# Redesigning a minibinder against a putative pterin-4-alpha-carbinolamine dehydratase

The target is a putative pterin-4-alpha-carbinolamine dehydratase from Gemmatimonadota.

Target sequence: MSEQLPDLDIQRALGKLPGWARRGNALVKTYKFRTFRAGIDFVDRAAAVADRMEHHPDIDIRYTKITCTLSTHDAGGITQKDLTLAGELDGLAGEQLA

Starting binder: QRPPPRPGLTLRFSNGSSNEDHEAALLRLLDTLAANASPENRRAIERAKRAVRRTRLREPVEVPLRN

In silico complex, binder last:
Amino acid sequence: MSEQLPDLDIQRALGKLPGWARRGNALVKTYKFRTFRAGIDFVDRAAAVADRMEHHPDIDIRYTKITCTLSTHDAGGITQKDLTLAGELDGLAGEQLA
Amino acid sequence: QRPPPRPGLTLRFSNGSSNEDHEAALLRLLDTLAANASPENRRAIERAKRAVRRTRLREPVEVPLRN
């Protein structure tokens, strides 16, 4: 039941989310981990967070680079759930980044 | 008809530089995900594992998971 956020609200939120960028109707960030295993551990933990929030990212794995893409399909764009998930992912990743 | 939104987690695996270590680690992740998966998701994971072995990660492997 989330609604798309206004562009200004998204811009303000992105100022507090380093490395996250808007791509159309989605937020995108690429994390680079020290090792492939660290990236895989991050993905496993990200899945658990997404299940708890009932809100899931698309994840692309290229060796140690993990790209997360967040959007809310039923809203057709970026919602508060996307912003909240972005912050959670940053918290999970921050212990293992290169 | 119109592609429906996918509930749940969608993982895409792509590897510009494939080797046996990357394949093994990906297969282990898929096994970890399968341990707690519904029967439907377990079947999707098994298909993904076969695709990883067949293509040697020369193509992206999508693993659509629900719930």

Every structure and outcome here is a computer prediction, not a measurement.

## L29T

Q: Leu29, in the binder's first helix, rests against target Ile40. Claim: the L29T mutant is a better binder than the starting design. Agree or disagree?

A: Disagree; it is predicted to bind worse, and the starting design remains the incumbent. No reliable pose emerges, but the shorter, more polar threonine may cover Ile40 poorly.

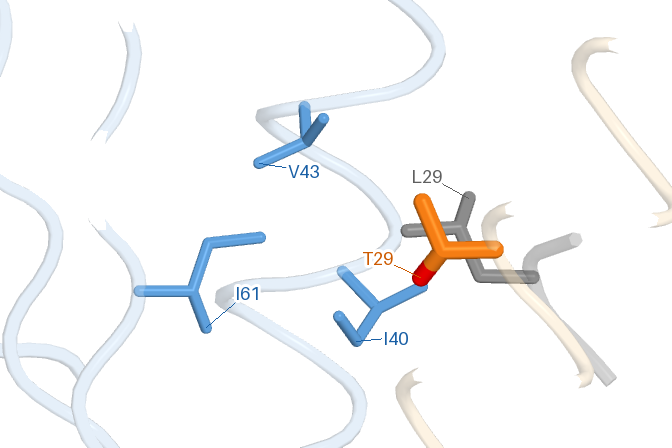
L29T beside target Ile40, Val43 and Ile61, with the old side chain gray, the new one orange and target residues blue. These views use one predicted model apiece and draw its polar contacts as dashes; the description keeps to bonds found in a majority of the models.

## R12N

Q: Arg12, on the binder's first strand, makes backbone hydrogen bonds with target Ile59 and Ile61. What's the binding outcome of R12N?

A: No meaningful shift is predicted, so the incumbent stays. Asn12 keeps the Ile61 bond, hydrogen-bonds to target Asp60 and touches Arg62. The pose moves, and contacts gained along the strand may offset those lost.

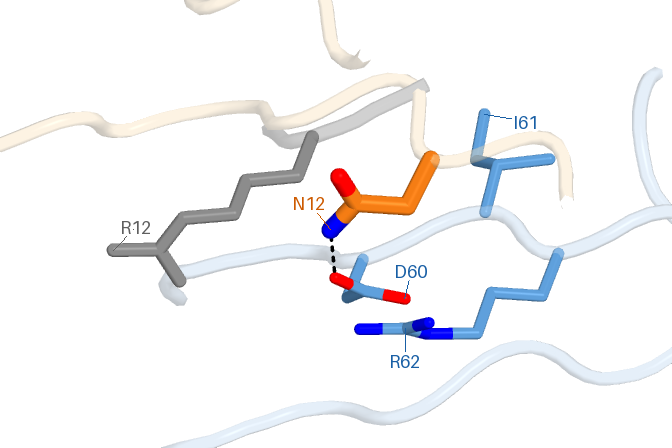
R12N near target Asp60, Ile61 and Arg62, with the old binder laid onto the new pose.

## S14D, N15L and A25T

Q: Binder loop residue Ser14 hydrogen-bonds to target Asp60 and the Ile61 backbone. Its neighbour Asn15 grazes Ile61, while Ala25 in the binder's helix touches target Phe36. What do S14D, N15L and A25T together do to affinity?

A: They raise predicted affinity greatly, and this mutant becomes the incumbent. Asp14 keeps the backbone bond and forms a salt bridge with target Arg62. Leu15 nestles against target Phe36, Ile61 and Arg62, and Thr25 reaches both Phe36 and Ile40. Charge pairing and added nonpolar burial plausibly help, though no single replacement can take the credit.

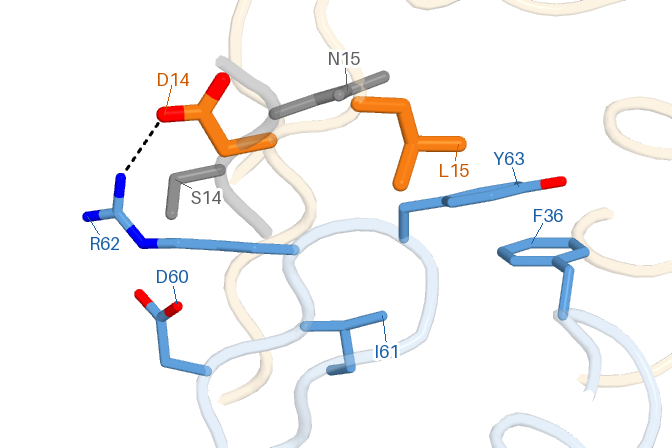
S14D and N15L with target Phe36, Asp60, Ile61, Arg62 and Tyr63.

## L9A

Q: Leu9, on the binder's first strand, lies against target Ala47, Pro57 and Ile59. Would L9A likely compromise the binder's hold?

A: Unlikely; the predicted hold stays about the same, and Leu9 is retained. Ala9 touches target His56 instead, and binder Leu11 leaves target Val43. Binder Thr10 gains a backbone hydrogen bond to target Asp58, which may compensate for the lost packing.

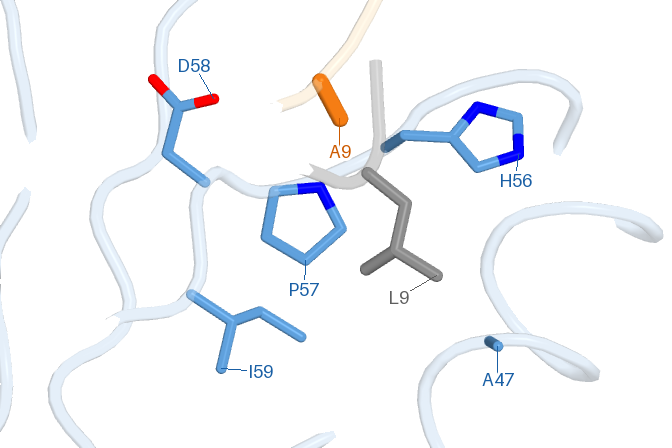
L9A with target Ala47 and His56 through Ile59.

## L26V

Q: Leu26, in the binder's first helix, has no lasting contact with the target. Gain, loss or no change from L26V?

A: A large predicted gain, and the replacement is carried forward. Val26 meets target Phe36. The smaller side chain may let the helix settle better against that aromatic ring, although this contact alone hardly explains so large an effect.

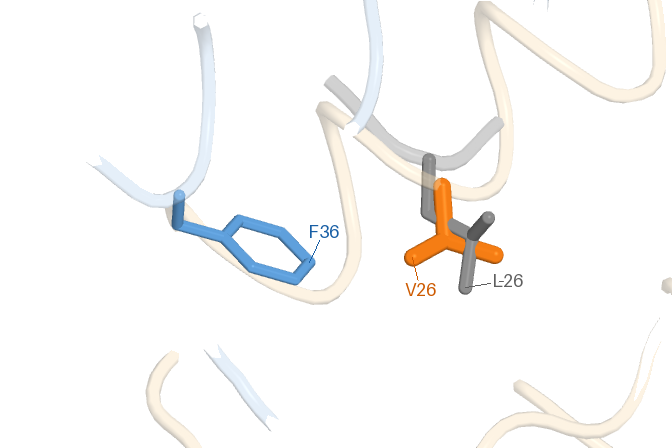
L26V beside target Phe36.

## R12N, F13W and L15V

Q: Binder Arg12 now forms a salt bridge with target Asp60, close to the like-charged Arg62. Binder Phe13 touches target Ile61, and binder Leu15 contacts target Phe36, Ile61 and Arg62. Should R12N, F13W and L15V go into affinity maturation?

A: No; together they severely undermine predicted binding. Asn12 trades the salt bridge for a hydrogen bond and loses its backbone bond to target Ile59. Trp13 adds contact with target Ile40, but Val15 falls out of steady contact, and binder Leu11 and Leu29 leave target Val43. Lost packing is a plausible cause, though the three effects cannot be separated.

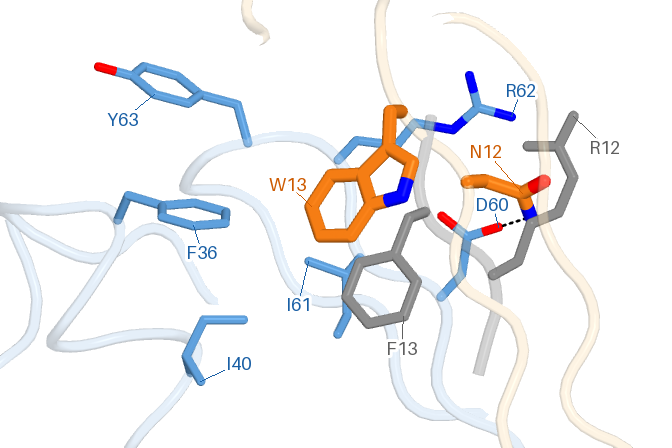
R12N and F13W near target Phe36, Ile40 and Asp60 through Tyr63, with the old binder laid onto the new pose.

## L9I, L15N and N67Q

Q: Binder Leu9 touches target Ala47, His56, Pro57 and Ile59. Binder Leu15 covers the target's Phe36 patch, and the binder's terminal Asn67 hydrogen-bonds to His56. Claim: the mutant with L9I, L15N and N67Q beats the incumbent. Agree or disagree?

A: Disagree; it is predicted to bind far worse. Ile9 keeps only Ala47 and Ile59, Gln67 touches His56 without the hydrogen bond, and Asn15 makes no stable contact. A polar amide probably suits the Phe36 patch poorly, but the other replacements may contribute.

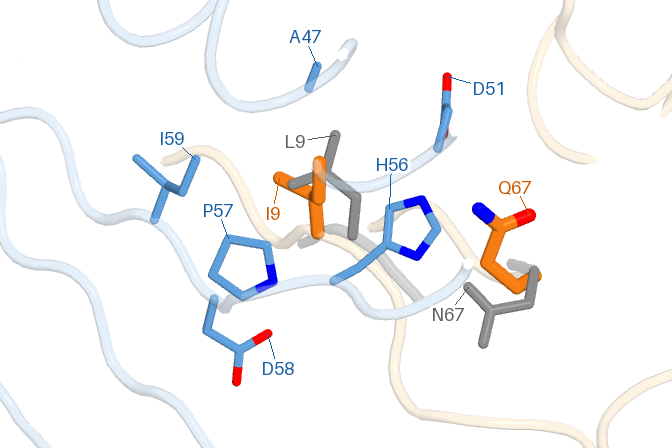
L9I and N67Q with target Ala47, Asp51 and His56 through Ile59.

## S17D

Q: Ser17 sits in a binder loop without steadily touching the target. What's the binding outcome of S17D?

A: No meaningful shift in computed binding, so Ser17 stays. Binder Asp17 and Leu15 gain backbone hydrogen bonds to target Tyr63, while binder Asn67 loses its bond to target His56. The new bonds may offer little over bonds to water.

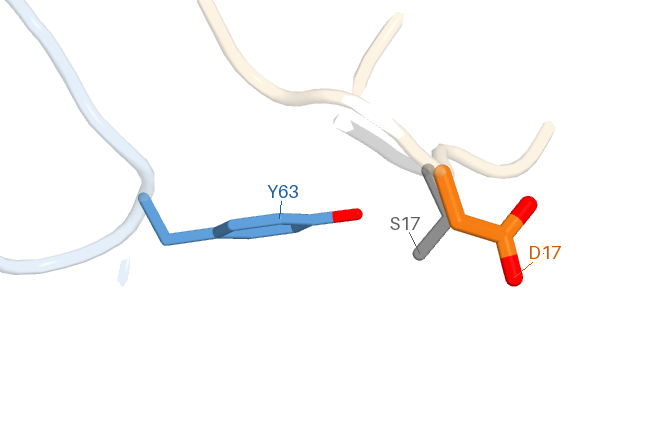
S17D beside target Tyr63.

## R12A

Q: Binder Arg12 pairs with the target's backbone at Ile59 and Ile61, and its side chain meets the negative Asp60 near the positive Arg62. What does R12A do to affinity?

A: It lowers predicted affinity. Ala12 keeps the backbone bonds but loses both packing and the salt bridge with Asp60. That loss seems to outweigh any relief from repulsion by Arg62.

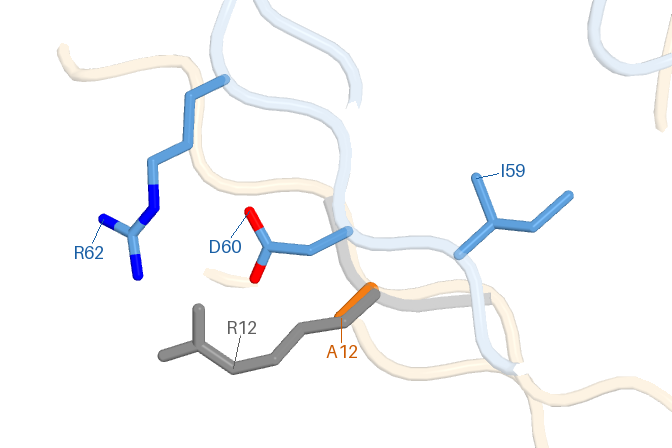
R12A with target Ile59, Asp60 and Arg62.

## R12Y, L29F and N67Q

Q: Binder Arg12 pairs with target Asp60, binder Leu29 lies against target Ile40, Val43 and Asp44, and binder Asn67 bonds to target His56. Would R12Y, L29F and N67Q likely compromise the hold?

A: Yes; the modelled hold is far weaker. Tyr12 touches Asp60 without a salt bridge, while Phe29 and Gln67 keep the old partners. Binder Thr25 gains a hydrogen bond to target Arg37, and binder Leu11 loses target Val43. The bulky Phe29 may crowd the interface, but the contacts do not clearly explain the drop.

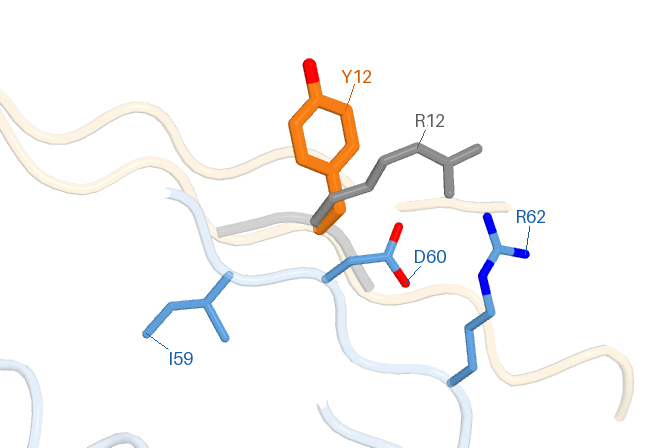
R12Y with target Ile59, Asp60 and Arg62.

## T32S

Q: Thr32, in the binder's first helix, only brushes target Asp44. Gain, loss or no change from T32S?

A: A predicted gain, and this mutant becomes the incumbent. Ser32 hydrogen-bonds to Asp44, perhaps because its hydroxyl turns more freely without threonine's methyl group. Elsewhere, binder Arg6 gains a salt bridge with target Asp74, and binder Asn67 loses its bond to target His56.

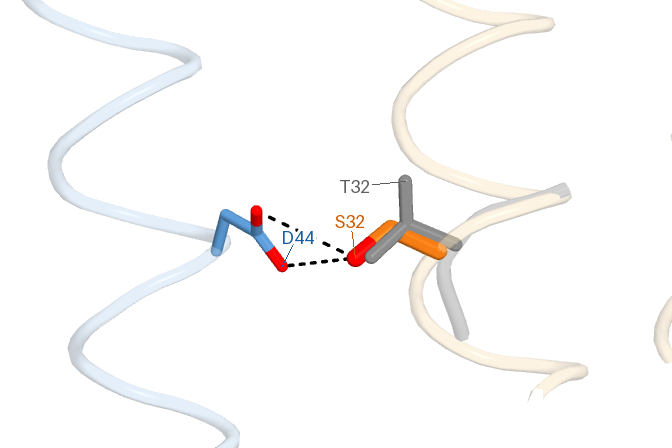
T32S beside target Asp44.

## L9T

Q: Binder Leu9 sits among target Ala47, His56, Pro57 and Ile59. Should L9T go into affinity maturation?

A: No; it is expected to weaken binding. Thr9 touches His56 and hydrogen-bonds to the Pro57 backbone, but leaves Ala47 and Ile59. Binder Thr10 gains a backbone bond to target Asp58, while binder Arg6 loses its salt bridge. Since alanine is tolerated in an earlier incumbent, threonine's polarity or branching is a likelier cause than its small size.

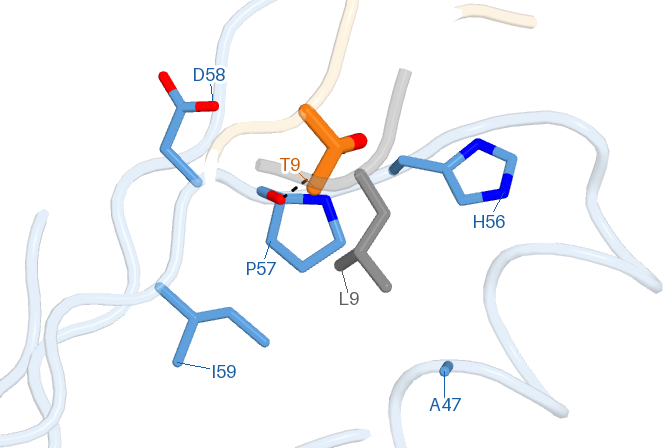
L9T with target Ala47 and His56 through Ile59.

## R12Y

Q: Binder Arg12 still has its backbone bonds and its salt bridge with target Asp60. Claim: R12Y alone makes a better binder than the incumbent. Agree or disagree?

A: Disagree; predicted binding is about equal, and Arg12 stays. Tyr12 keeps the backbone bonds and leans on Asp60, while binder Arg6 and Leu9 lose target Asp74 and Ala47, respectively. Contact with Asp60, free of repulsion from target Arg62, may make up for the missing salt bridge.

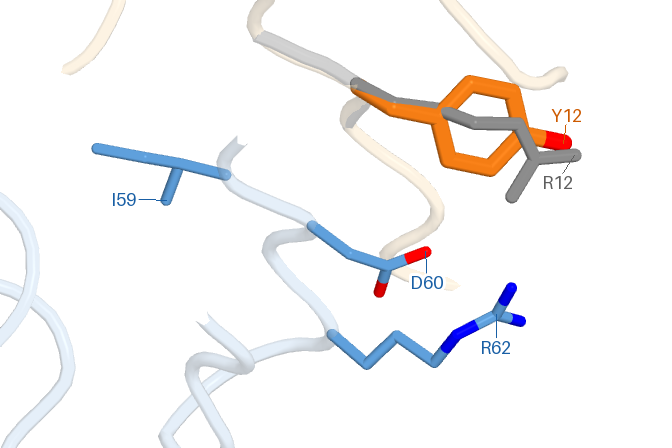
R12Y beside target Ile59, Asp60 and Arg62.

## S17D, H22Q and A44R

Q: His22, in the binder's first helix, touches target Phe36 and Tyr63. Binder Ser17 and Ala44, the latter in the second helix, have no steady target partners. What's the binding outcome of S17D, H22Q and A44R?

A: No meaningful shift is predicted, and none is kept. Gln22 contacts the same aromatic rings, while Asp17 and Arg44 make no lasting contact, which probably leaves the interface much as it was.

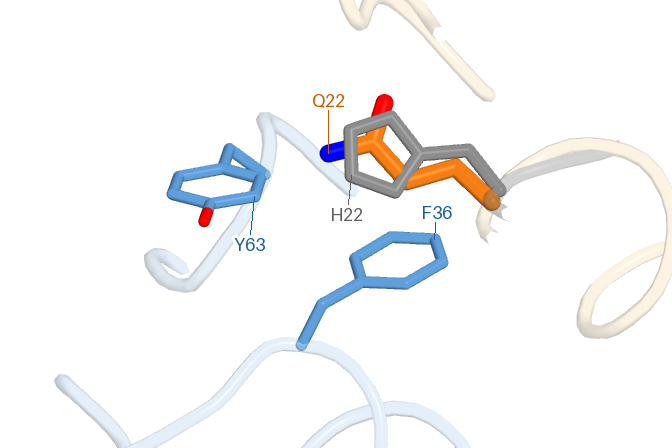
H22Q with target Phe36 and Tyr63.

## N36S

Q: Binder Asn36 lies in a loop with no consistent target contact. What does N36S do to affinity?

A: Nothing meaningful; predicted affinity holds steady, and the incumbent stays. Ser36 merely grazes target Asp51, presumably too lightly to matter.

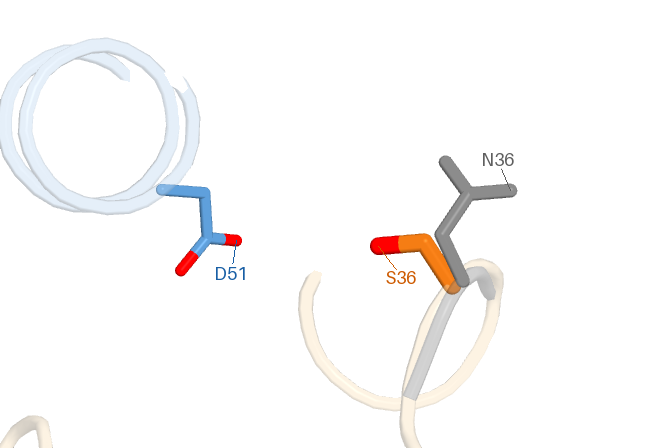
N36S near target Asp51.

## L15A

Q: Binder Leu15 rests against target Phe36, Ile61 and Arg62. Would L15A likely compromise the hold?

A: Yes; the predicted hold weakens sharply. Ala15 loses those contacts and only skims target Tyr63. Binder Arg6 trades target Asp74 for Asp58 and His73, and binder Arg12 adds packing against target Asp60, without rescuing the mutant. This single replacement suggests that leucine's reach into the nonpolar patch is central to the interface.

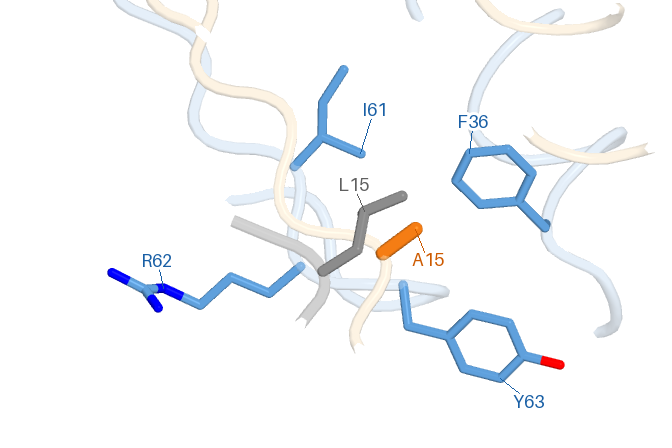
L15A with target Phe36, Ile61, Arg62 and Tyr63.

## L9V, L11M and L15A

Q: Binder Leu9 contacts target Ala47, His56, Pro57 and Ile59. Binder Leu11 touches target Val43, Ile59 and Ile61, and binder Leu15 covers the Phe36 patch. Gain, loss or no change from L9V, L11M and L15A?

A: A large predicted loss. Val9 makes only glancing contacts, Met11 loses Ile61, Ala15 has no steady partner, and binder Arg6 loses its salt bridge. L15A alone causes a large drop, so the cost of the other replacements is unclear.

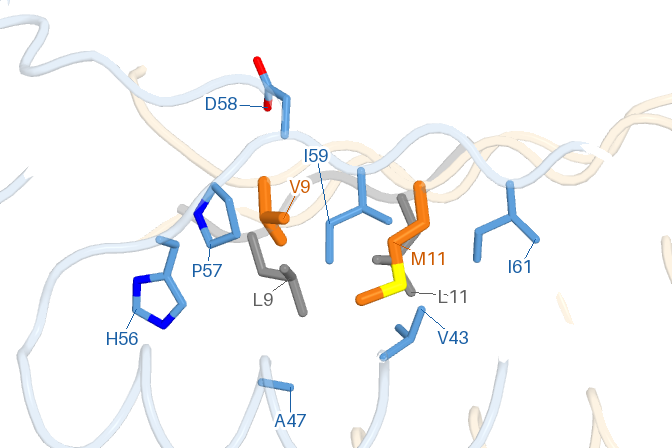
L9V and L11M with target Val43, Ala47, His56 through Ile59, and Ile61.

## What the target wants from a binder

The best design carries S14D, N15L, A25T, L26V and T32S, and is predicted to bind far better than the start.

Final binder: QRPPPRPGLTLRFDLGSSNEDHEATVLRLLDSLAANASPENRRAIERAKRAVRRTRLREPVEVPLRN

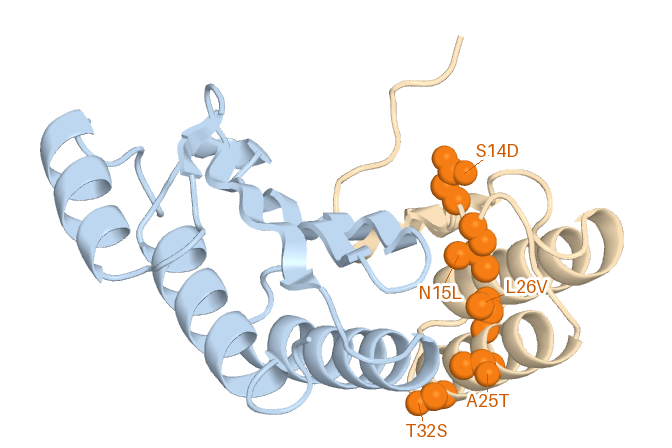
The final complex, with the target pale blue, the binder pale orange and side chains that differ from the start as orange spheres.

The predictions favor a binder strand whose backbone pairs with target Ile59 and Ile61, with nonpolar side chains at binder positions 9, 11 and 13. The clearest preference is for leucine at binder position 15, against target Phe36, Ile61 and Arg62. Beside it, binder Asp14 complements Arg62, though it is never tested alone. Binder position 12 seems to need a side chain that reaches target Asp60, but not necessarily a charged one.

Along the binder's first helix, the predictions favor compact residues facing target Phe36, namely Val26 and, less certainly, Thr25. They also favor Leu29 over target Ile40 and Val43, and Ser32 bonding to target Asp44.

In the binder, they argue against alanine at 12 or 15 and threonine at 9 or 29. Valine or asparagine at 15, tryptophan at 13 and phenylalanine at 29 are suspect too, although their predicted losses come only in combination with other replacements.